# Nanobody variants against a DUF2442 domain-containing protein

The target is a DUF2442 domain-containing protein from Bacteroidota.

Target sequence: MVDSHQISEIKFEEDKMIILLDDRELKVNLKEVSPKLLLASDVERALYKISPSGYGIHWPLIDEDLSIKGFILKENDPNK

Starting nanobody, numbered sequentially along the chain: EVQLVESGGGLVQPGGSLTLSCAASGSIFGILLMAWYRQAPGKKRELVAGILDDGNTEYADSVKGRFTISRDNAKNSVYLQMNSLRAEDTAVYYCAVVLYSNPTKLHWGQGTLVTVSS

A model of the two together, with the target as the first chain:
């Protein structure tokens, strides 16, 4: 089974990261998810790689890795 | 182990140009990211430009349109073309890389001095 949610854009606004997917928008609170990204410069935040699966994001200059699978699952969770 | 050697620094007039080079050597199985940082006297080290293995580049606002980063993967080298140099560009410039083999570590060169003075 191949599951594909393509990331089209990653934006930052204050303490939020906004991930634009082909089918939705994910808003992530950096205070809860990544102190490294919260404290990073605009250039550090802009230099990232998407994994071959399309779910992983790696920021080499701050050594941060995040997976959007968890964010997608939380959004789809009917809350228990 | 990886070693980084910068070159190309020197004294240049305002409005002039320099090209910095940095070659990585050692046990290298691919370089994910190459970058240039600089540190002016009395200032914190700042990120100037970065280039990913896919060619994606980003620049600090202070150098956009004047500096160009490029890389040569066959030579494990990164370059910084600096045009329209200003006095505020005076700094020690450091090459930095992140390797695929150890993506948690940023490797640093020893730096090359650029002085922009009339």

All structures and binding outcomes described here come from computation, and none has been measured.

## CDR2 beside target L47 and K49

Trial 1 makes the swap L52Y in the binder's CDR2, and the variant ranks lower than the starting design. The original leucine rests against target L47 and K49, where it can meet both a hydrophobic side chain and the hydrocarbon stem of a lysine. With tyrosine, the binder cannot be placed reliably on the target, so its new contacts are unknown. A rigid aromatic ring may fit poorly into the space that leucine fills. The starting design remains the parent sequence, meaning the best design so far, on which the next trial is built.

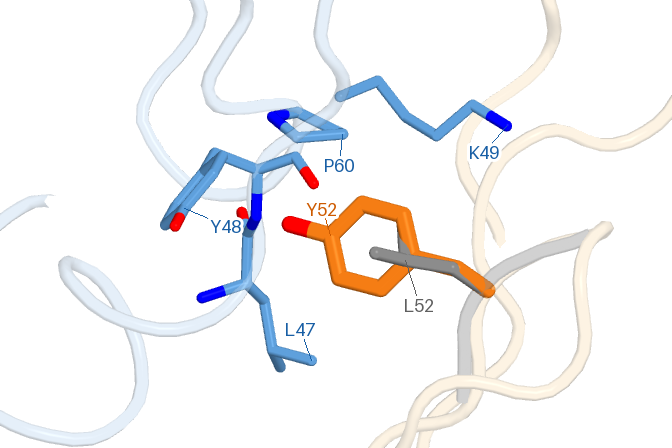
Binder swap L52Y is overlaid on the parent's pose near target L47, Y48, K49 and P60, with the old side chain gray, the new one orange and target residues blue. Here and below, any dashes link polar atoms that lie close in one sampled model; only those that persist from model to model count as bonds in the text.

Trial 2 tests L52K at the same position, and predicted affinity is lower. The leucine's contacts with target L47 and K49 give way to a complex with no dependable geometry. Lysine would remove a branched hydrophobic surface and bring a positive charge close to target K49, and either change could be unfavorable. Taken with the tyrosine result, this suggests a site suited to a nonpolar side chain of moderate size. The parent sequence keeps L52.

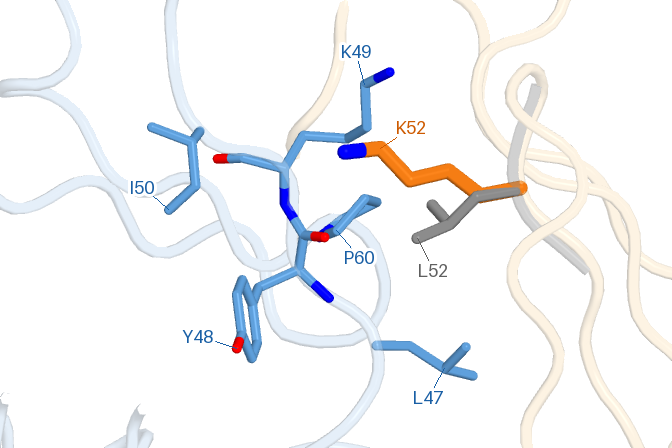
Binder swap L52K is overlaid on the parent's pose, with target L47, Y48, K49, I50 and P60.

In trial 3, the neighboring CDR2 swap D53Y is predicted to destabilize the complex. Binder D53 forms a salt bridge with target K49, pairing its carboxylate with the lysine's charged tip. Tyrosine is neutral and much larger, so it cannot reproduce that pairing. Loss of the salt bridge is a plausible cause, although the variant's modelled position is too uncertain to separate the effect of charge from that of bulk. The swap is dropped.

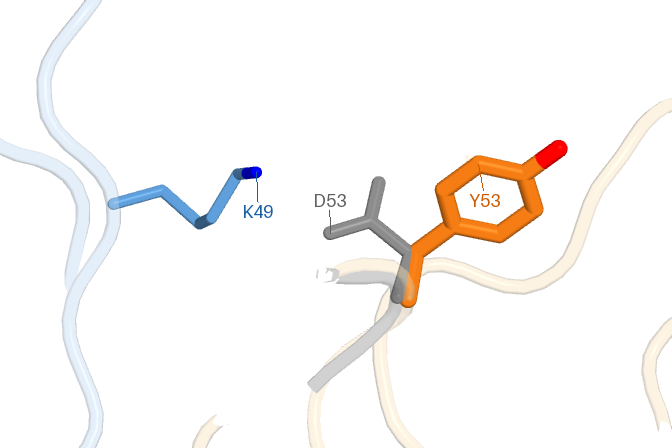
Binder swap D53Y is superimposed on the parent's pose beside target K49.

## CDR1 and CDR3 around target H58 and P60

Trial 4 introduces L32M in CDR1, and the variant is expected to be a stronger binder. Leucine here lies against target K49 and P60. Methionine keeps those contacts and also reaches target H58. Its side chain is longer, unbranched and more flexible, and its polarizable sulfur is often well suited to aromatic rings such as that of histidine. The gain probably comes from this extra reach, achieved without giving up the existing packing. L32M becomes part of the parent sequence.

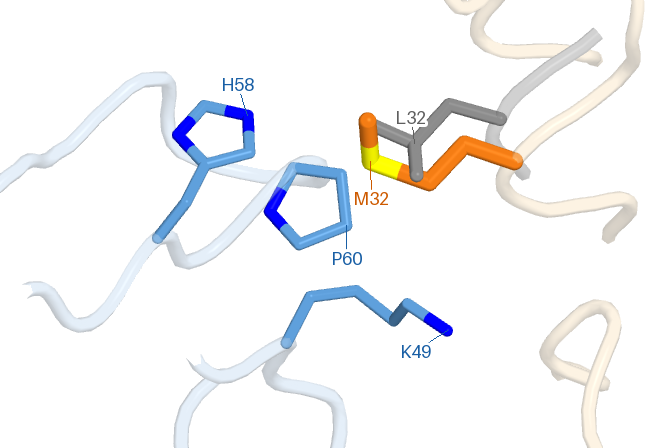
Binder swap L32M is shown with target K49, H58 and P60.

Trial 5 makes the CDR3 swap P103L, which is predicted to be harmless but brings no clear gain. The proline only grazes target H58, P60 and D63, whereas leucine settles against H58. This closer contact does not translate into a higher rank. One possibility is that the added packing is offset by the loss of proline's constraint on the loop backbone. The parent sequence retains P103.

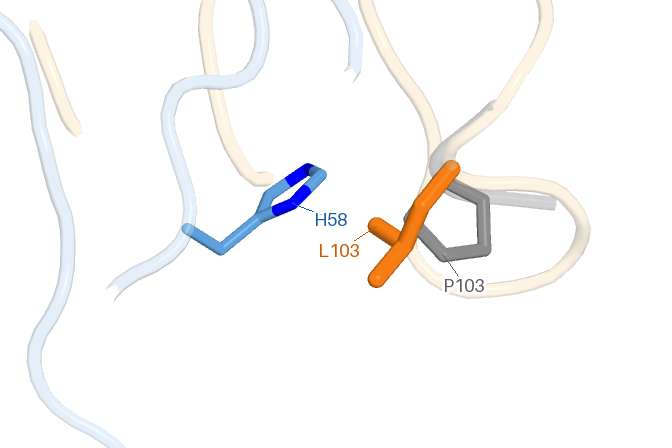
Binder swap P103L is shown next to target H58.

## The CDR2 face along target V43 to K49, with CDR1 and CDR3 positions

Trial 6 combines E58L in CDR2 with T104N in CDR3, and the variant ranks far lower than the parent sequence. Binder E58 lies across target V43, A46 and L47, at the end of a helix and the start of the following loop, while binder T104 sits against target D63. No reliable arrangement of the complex emerges after the swaps. Because they alter separate parts of the interface at once, this trial alone cannot assign the loss to either. Neither is kept.

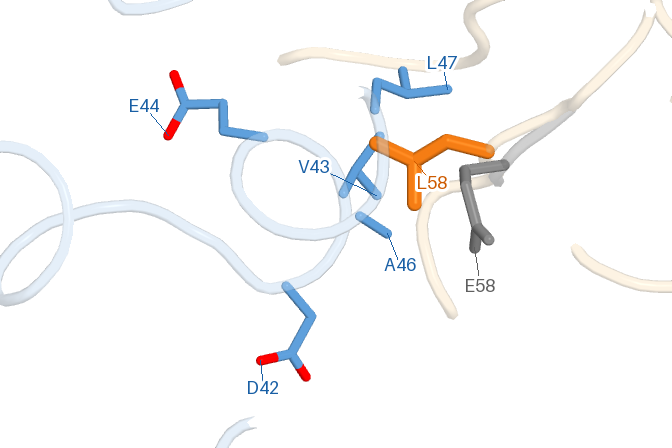
Binder swap E58L is overlaid on the parent's pose, with target D42, V43, E44, A46 and L47.

Trial 7 pairs M32Y in CDR1 with E58R in CDR2, and predicted affinity is much lower. In the parent sequence, M32 contacts target K49, H58 and P60, and E58 contacts target V43, A46 and L47. The variant's contacts cannot be read with confidence. Tyrosine may be too rigid to follow the surface that methionine covers, while arginine both lengthens the side chain at position 58 and reverses its charge. Either swap or both could be responsible, and the pair is discarded.

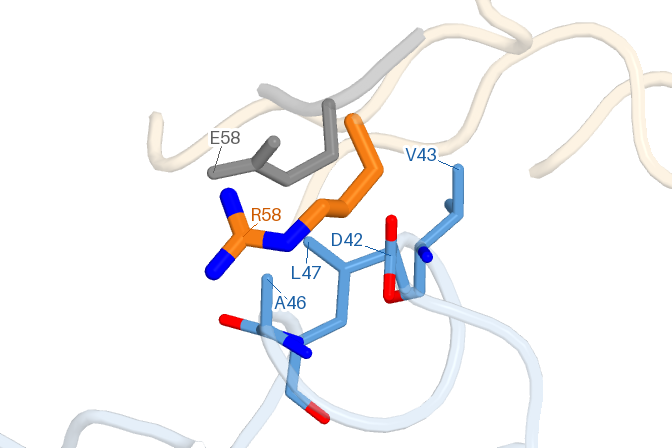
Binder swap E58R is superimposed on the parent's pose near target D42, V43, A46 and L47.

Trial 8 makes the CDR2 swap L52I, which is expected to give a weaker binder. Isoleucine preserves the leucine's contacts with target L47 and K49 and also touches Y48, so the contacts alone do not explain the decline. The two residues are equal in size, but isoleucine branches closer to the backbone, which may make the fit less comfortable. Since tyrosine, lysine and isoleucine all rank lower, position 52 appears to favor the particular shape of leucine, which stays in the parent sequence.

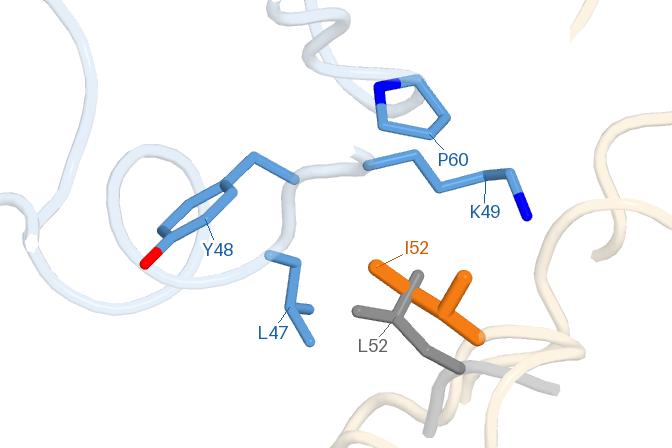
Binder swap L52I is shown with target L47, Y48, K49 and P60.

In trial 9, N56L in CDR2 and T104L in CDR3 are together predicted to be very harmful. Binder N56 makes only glancing contact with target A46 and L47, and T104 rests against target D63. Both swaps replace a small polar side chain with a hydrophobic one, and the resulting binder has no well-defined placement. Leucine at 104 could shield the target's carboxylate from water without offering a hydrogen bond, but its effect cannot be separated from that of N56L. The parent sequence is unchanged.

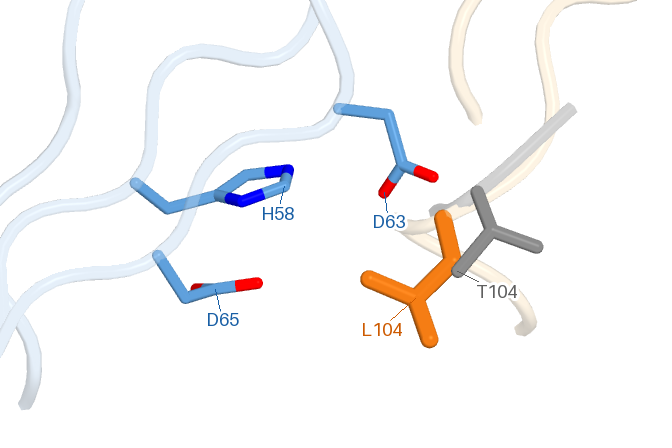
Binder swap T104L is shown with target H58, D63 and D65.

Trial 10 joins N56Y in CDR2 to Y100A in CDR3, a combination predicted to destabilize the complex greatly. Both original residues are peripheral, with N56 brushing target A46 and L47 and Y100 brushing target K49. Such light contacts do not account for so large a loss, and the variant yields no trustworthy structure of the complex. Adding a ring to one loop or removing a ring from the other might alter how the loops are shaped. Neither swap is carried forward.

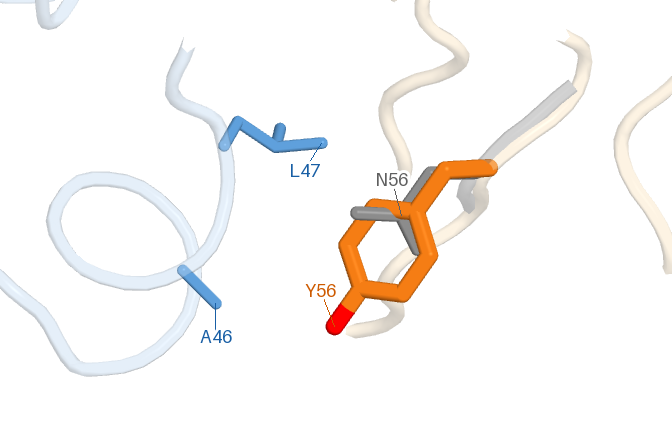
Binder swap N56Y is shown beside target A46 and L47.

Trial 11 tests E58L alone, and the variant ranks far lower. The glutamate's packing against target V43, A46 and L47 is again replaced by an uncertain binding geometry. This swap is therefore enough to produce a loss like that in trial 6, which leaves the effect of T104N unknown. Leucine might seem a natural match for these nonpolar neighbors. However, glutamate may use its methylene groups for packing while its carboxylate stays in water or supports the binder's own structure, which leucine cannot do. E58 is retained.

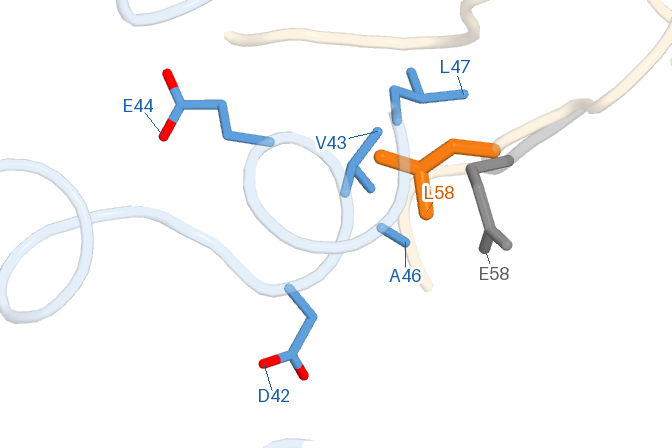
The single binder swap E58L is overlaid on the parent's pose, with target D42, V43, E44, A46 and L47.

## CDR3 along target L61 to D65

Trial 12 introduces T104R in CDR3, and predicted affinity is about the same as for the parent sequence. Arginine keeps the threonine's packing against target D63 and adds salt bridges to D63 and D65. The charges are complementary, but surface salt bridges often yield little net benefit, because the charged groups must shed water and a long side chain must lose mobility. That balance may apply here. The swap is not adopted.

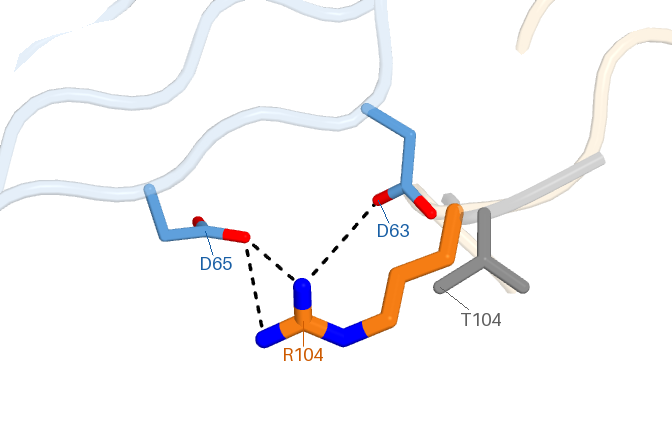
Binder swap T104R is shown with target D63 and D65.

In trial 13, the CDR3 swap L106I ranks about level with the parent sequence. Leucine scarcely reaches target L61, whereas isoleucine makes a fuller hydrophobic contact with it. Elsewhere, binder E58 loses its contact with target V43. The local gain and the loss in CDR2 may cancel, which is a reason to judge a swap across the whole interface. L106 stays.

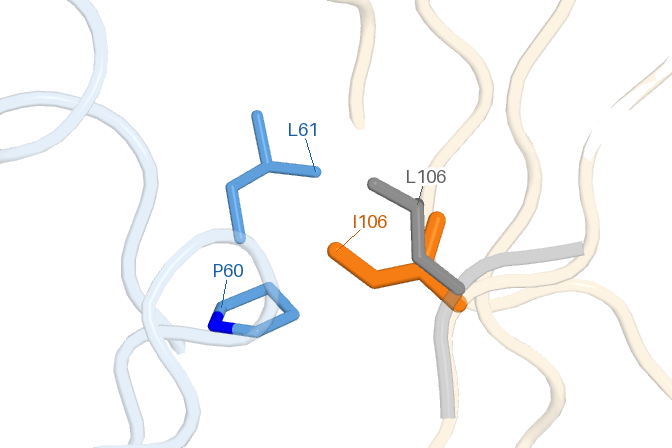
Binder swap L106I is shown near target P60 and L61.

## The flanks of CDR2 and the contact with target D63

Trial 14 makes the swap G50F at the start of CDR2, and the variant is expected to be a much weaker binder. Glycine has no side chain and makes only marginal contact with target L47. With phenylalanine, the prediction does not settle on a credible complex. Binder L33, L52 and E58 all contact that same target leucine, so the glycine may leave room that the surrounding packing needs. A large ring would probably crowd this space. The parent sequence keeps G50.

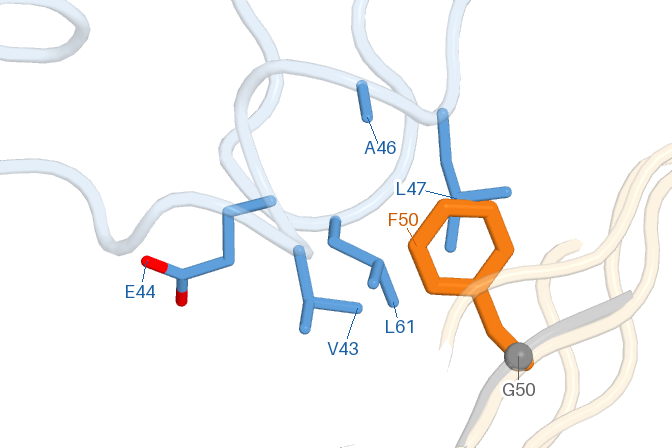
Binder swap G50F is superimposed on the parent's pose, with target V43, E44, A46, L47 and L61.

Trial 15 makes the CDR2 swap T57A, which is predicted to be helpful. Threonine only skims target L47, and alanine has no persistent contact with the target, so direct contacts do not explain the improvement. The smaller side chain may act indirectly, perhaps by letting the segment that carries binder E58 sit more favorably. T57A joins L32M in the parent sequence.

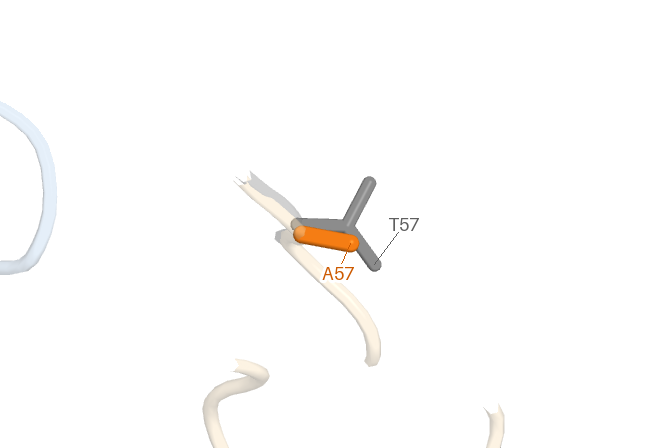
Binder swap T57A is shown, with no target residue close enough to be drawn.

Trial 16 combines Y59M in CDR2 with T104S in CDR3, and the pair is predicted to stabilize the complex. Position 59 is in faint contact with target V43 both before and after the swap. At position 104, the threonine's packing against target D63 becomes a hydrogen bond from serine, whose hydroxyl may orient more freely without the adjacent methyl group. Binder framework residue L47 also regains a contact with target E44 that the starting design has. The hydrogen bond is a reasonable explanation, but neither swap is tested alone, so the credit belongs to the pair. Both are carried forward.

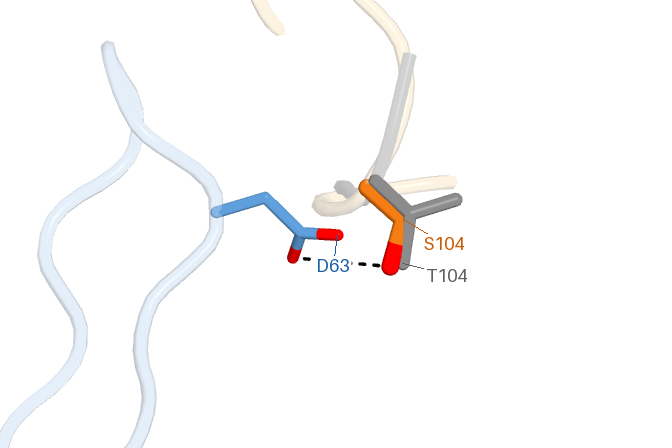
Binder swap T104S is shown beside target D63.

## The whole interface

The best design overall carries L32M, T57A, Y59M and T104S. It ranks far higher than the starting design, and its interface is predicted with confidence.

Its sequence is: EVQLVESGGGLVQPGGSLTLSCAASGSIFGIMLMAWYRQAPGKKRELVAGILDDGNAEMADSVKGRFTISRDNAKNSVYLQMNSLRAEDTAVYYCAVVLYSNPSKLHWGQGTLVTVSS

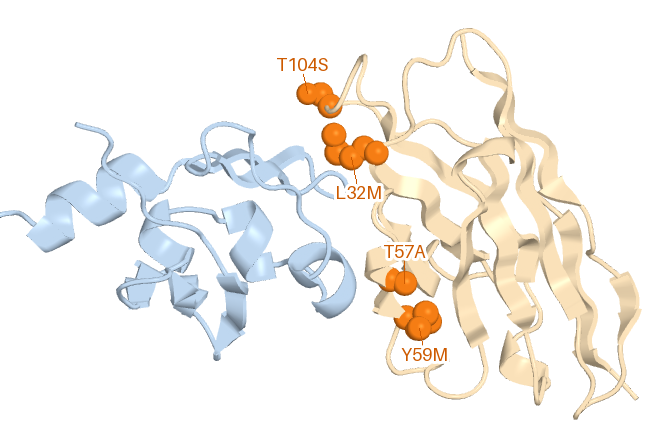
The whole final complex is shown with the target pale blue, the binder pale orange and the side chains that differ from the start as orange spheres.

The predictions favor a binder that covers the target's nonpolar surface with aliphatic side chains of closely matched shape. Binder L33 meets target L47, P60 and L61, binder V98 meets target P60, and framework L47 lies against target V43, E44 and L61, although none of these positions is varied here. At position 32, flexible methionine is preferred to leucine and extends the packing to target H58. Position 52 favors leucine even over its isomer, and position 58 favors glutamate over leucine despite its nonpolar neighbors.

Around this patch, the modelled interface relies on polar partners. Target K49 forms a salt bridge with binder D53 and a hydrogen bond with binder Y100. Binder P103 rests against target H58 and makes a backbone hydrogen bond with it, while the small hydroxyl side chain of binder S104 pairs with target D63. Framework D61 sits near the like charge of target D42, a possible liability that no trial tests.

The predictions argue against bulk at G50, against replacing L52 or the acidic residues at 53 and 58, and, less specifically, against the paired swaps that put larger hydrophobic residues at 56. Added contacts from leucine at 103, arginine at 104 or isoleucine at 106 bring no clear predicted benefit. They favor keeping G50, L52, D53 and E58, with methionine at 32, alanine at 57, and methionine at 59 together with serine at 104.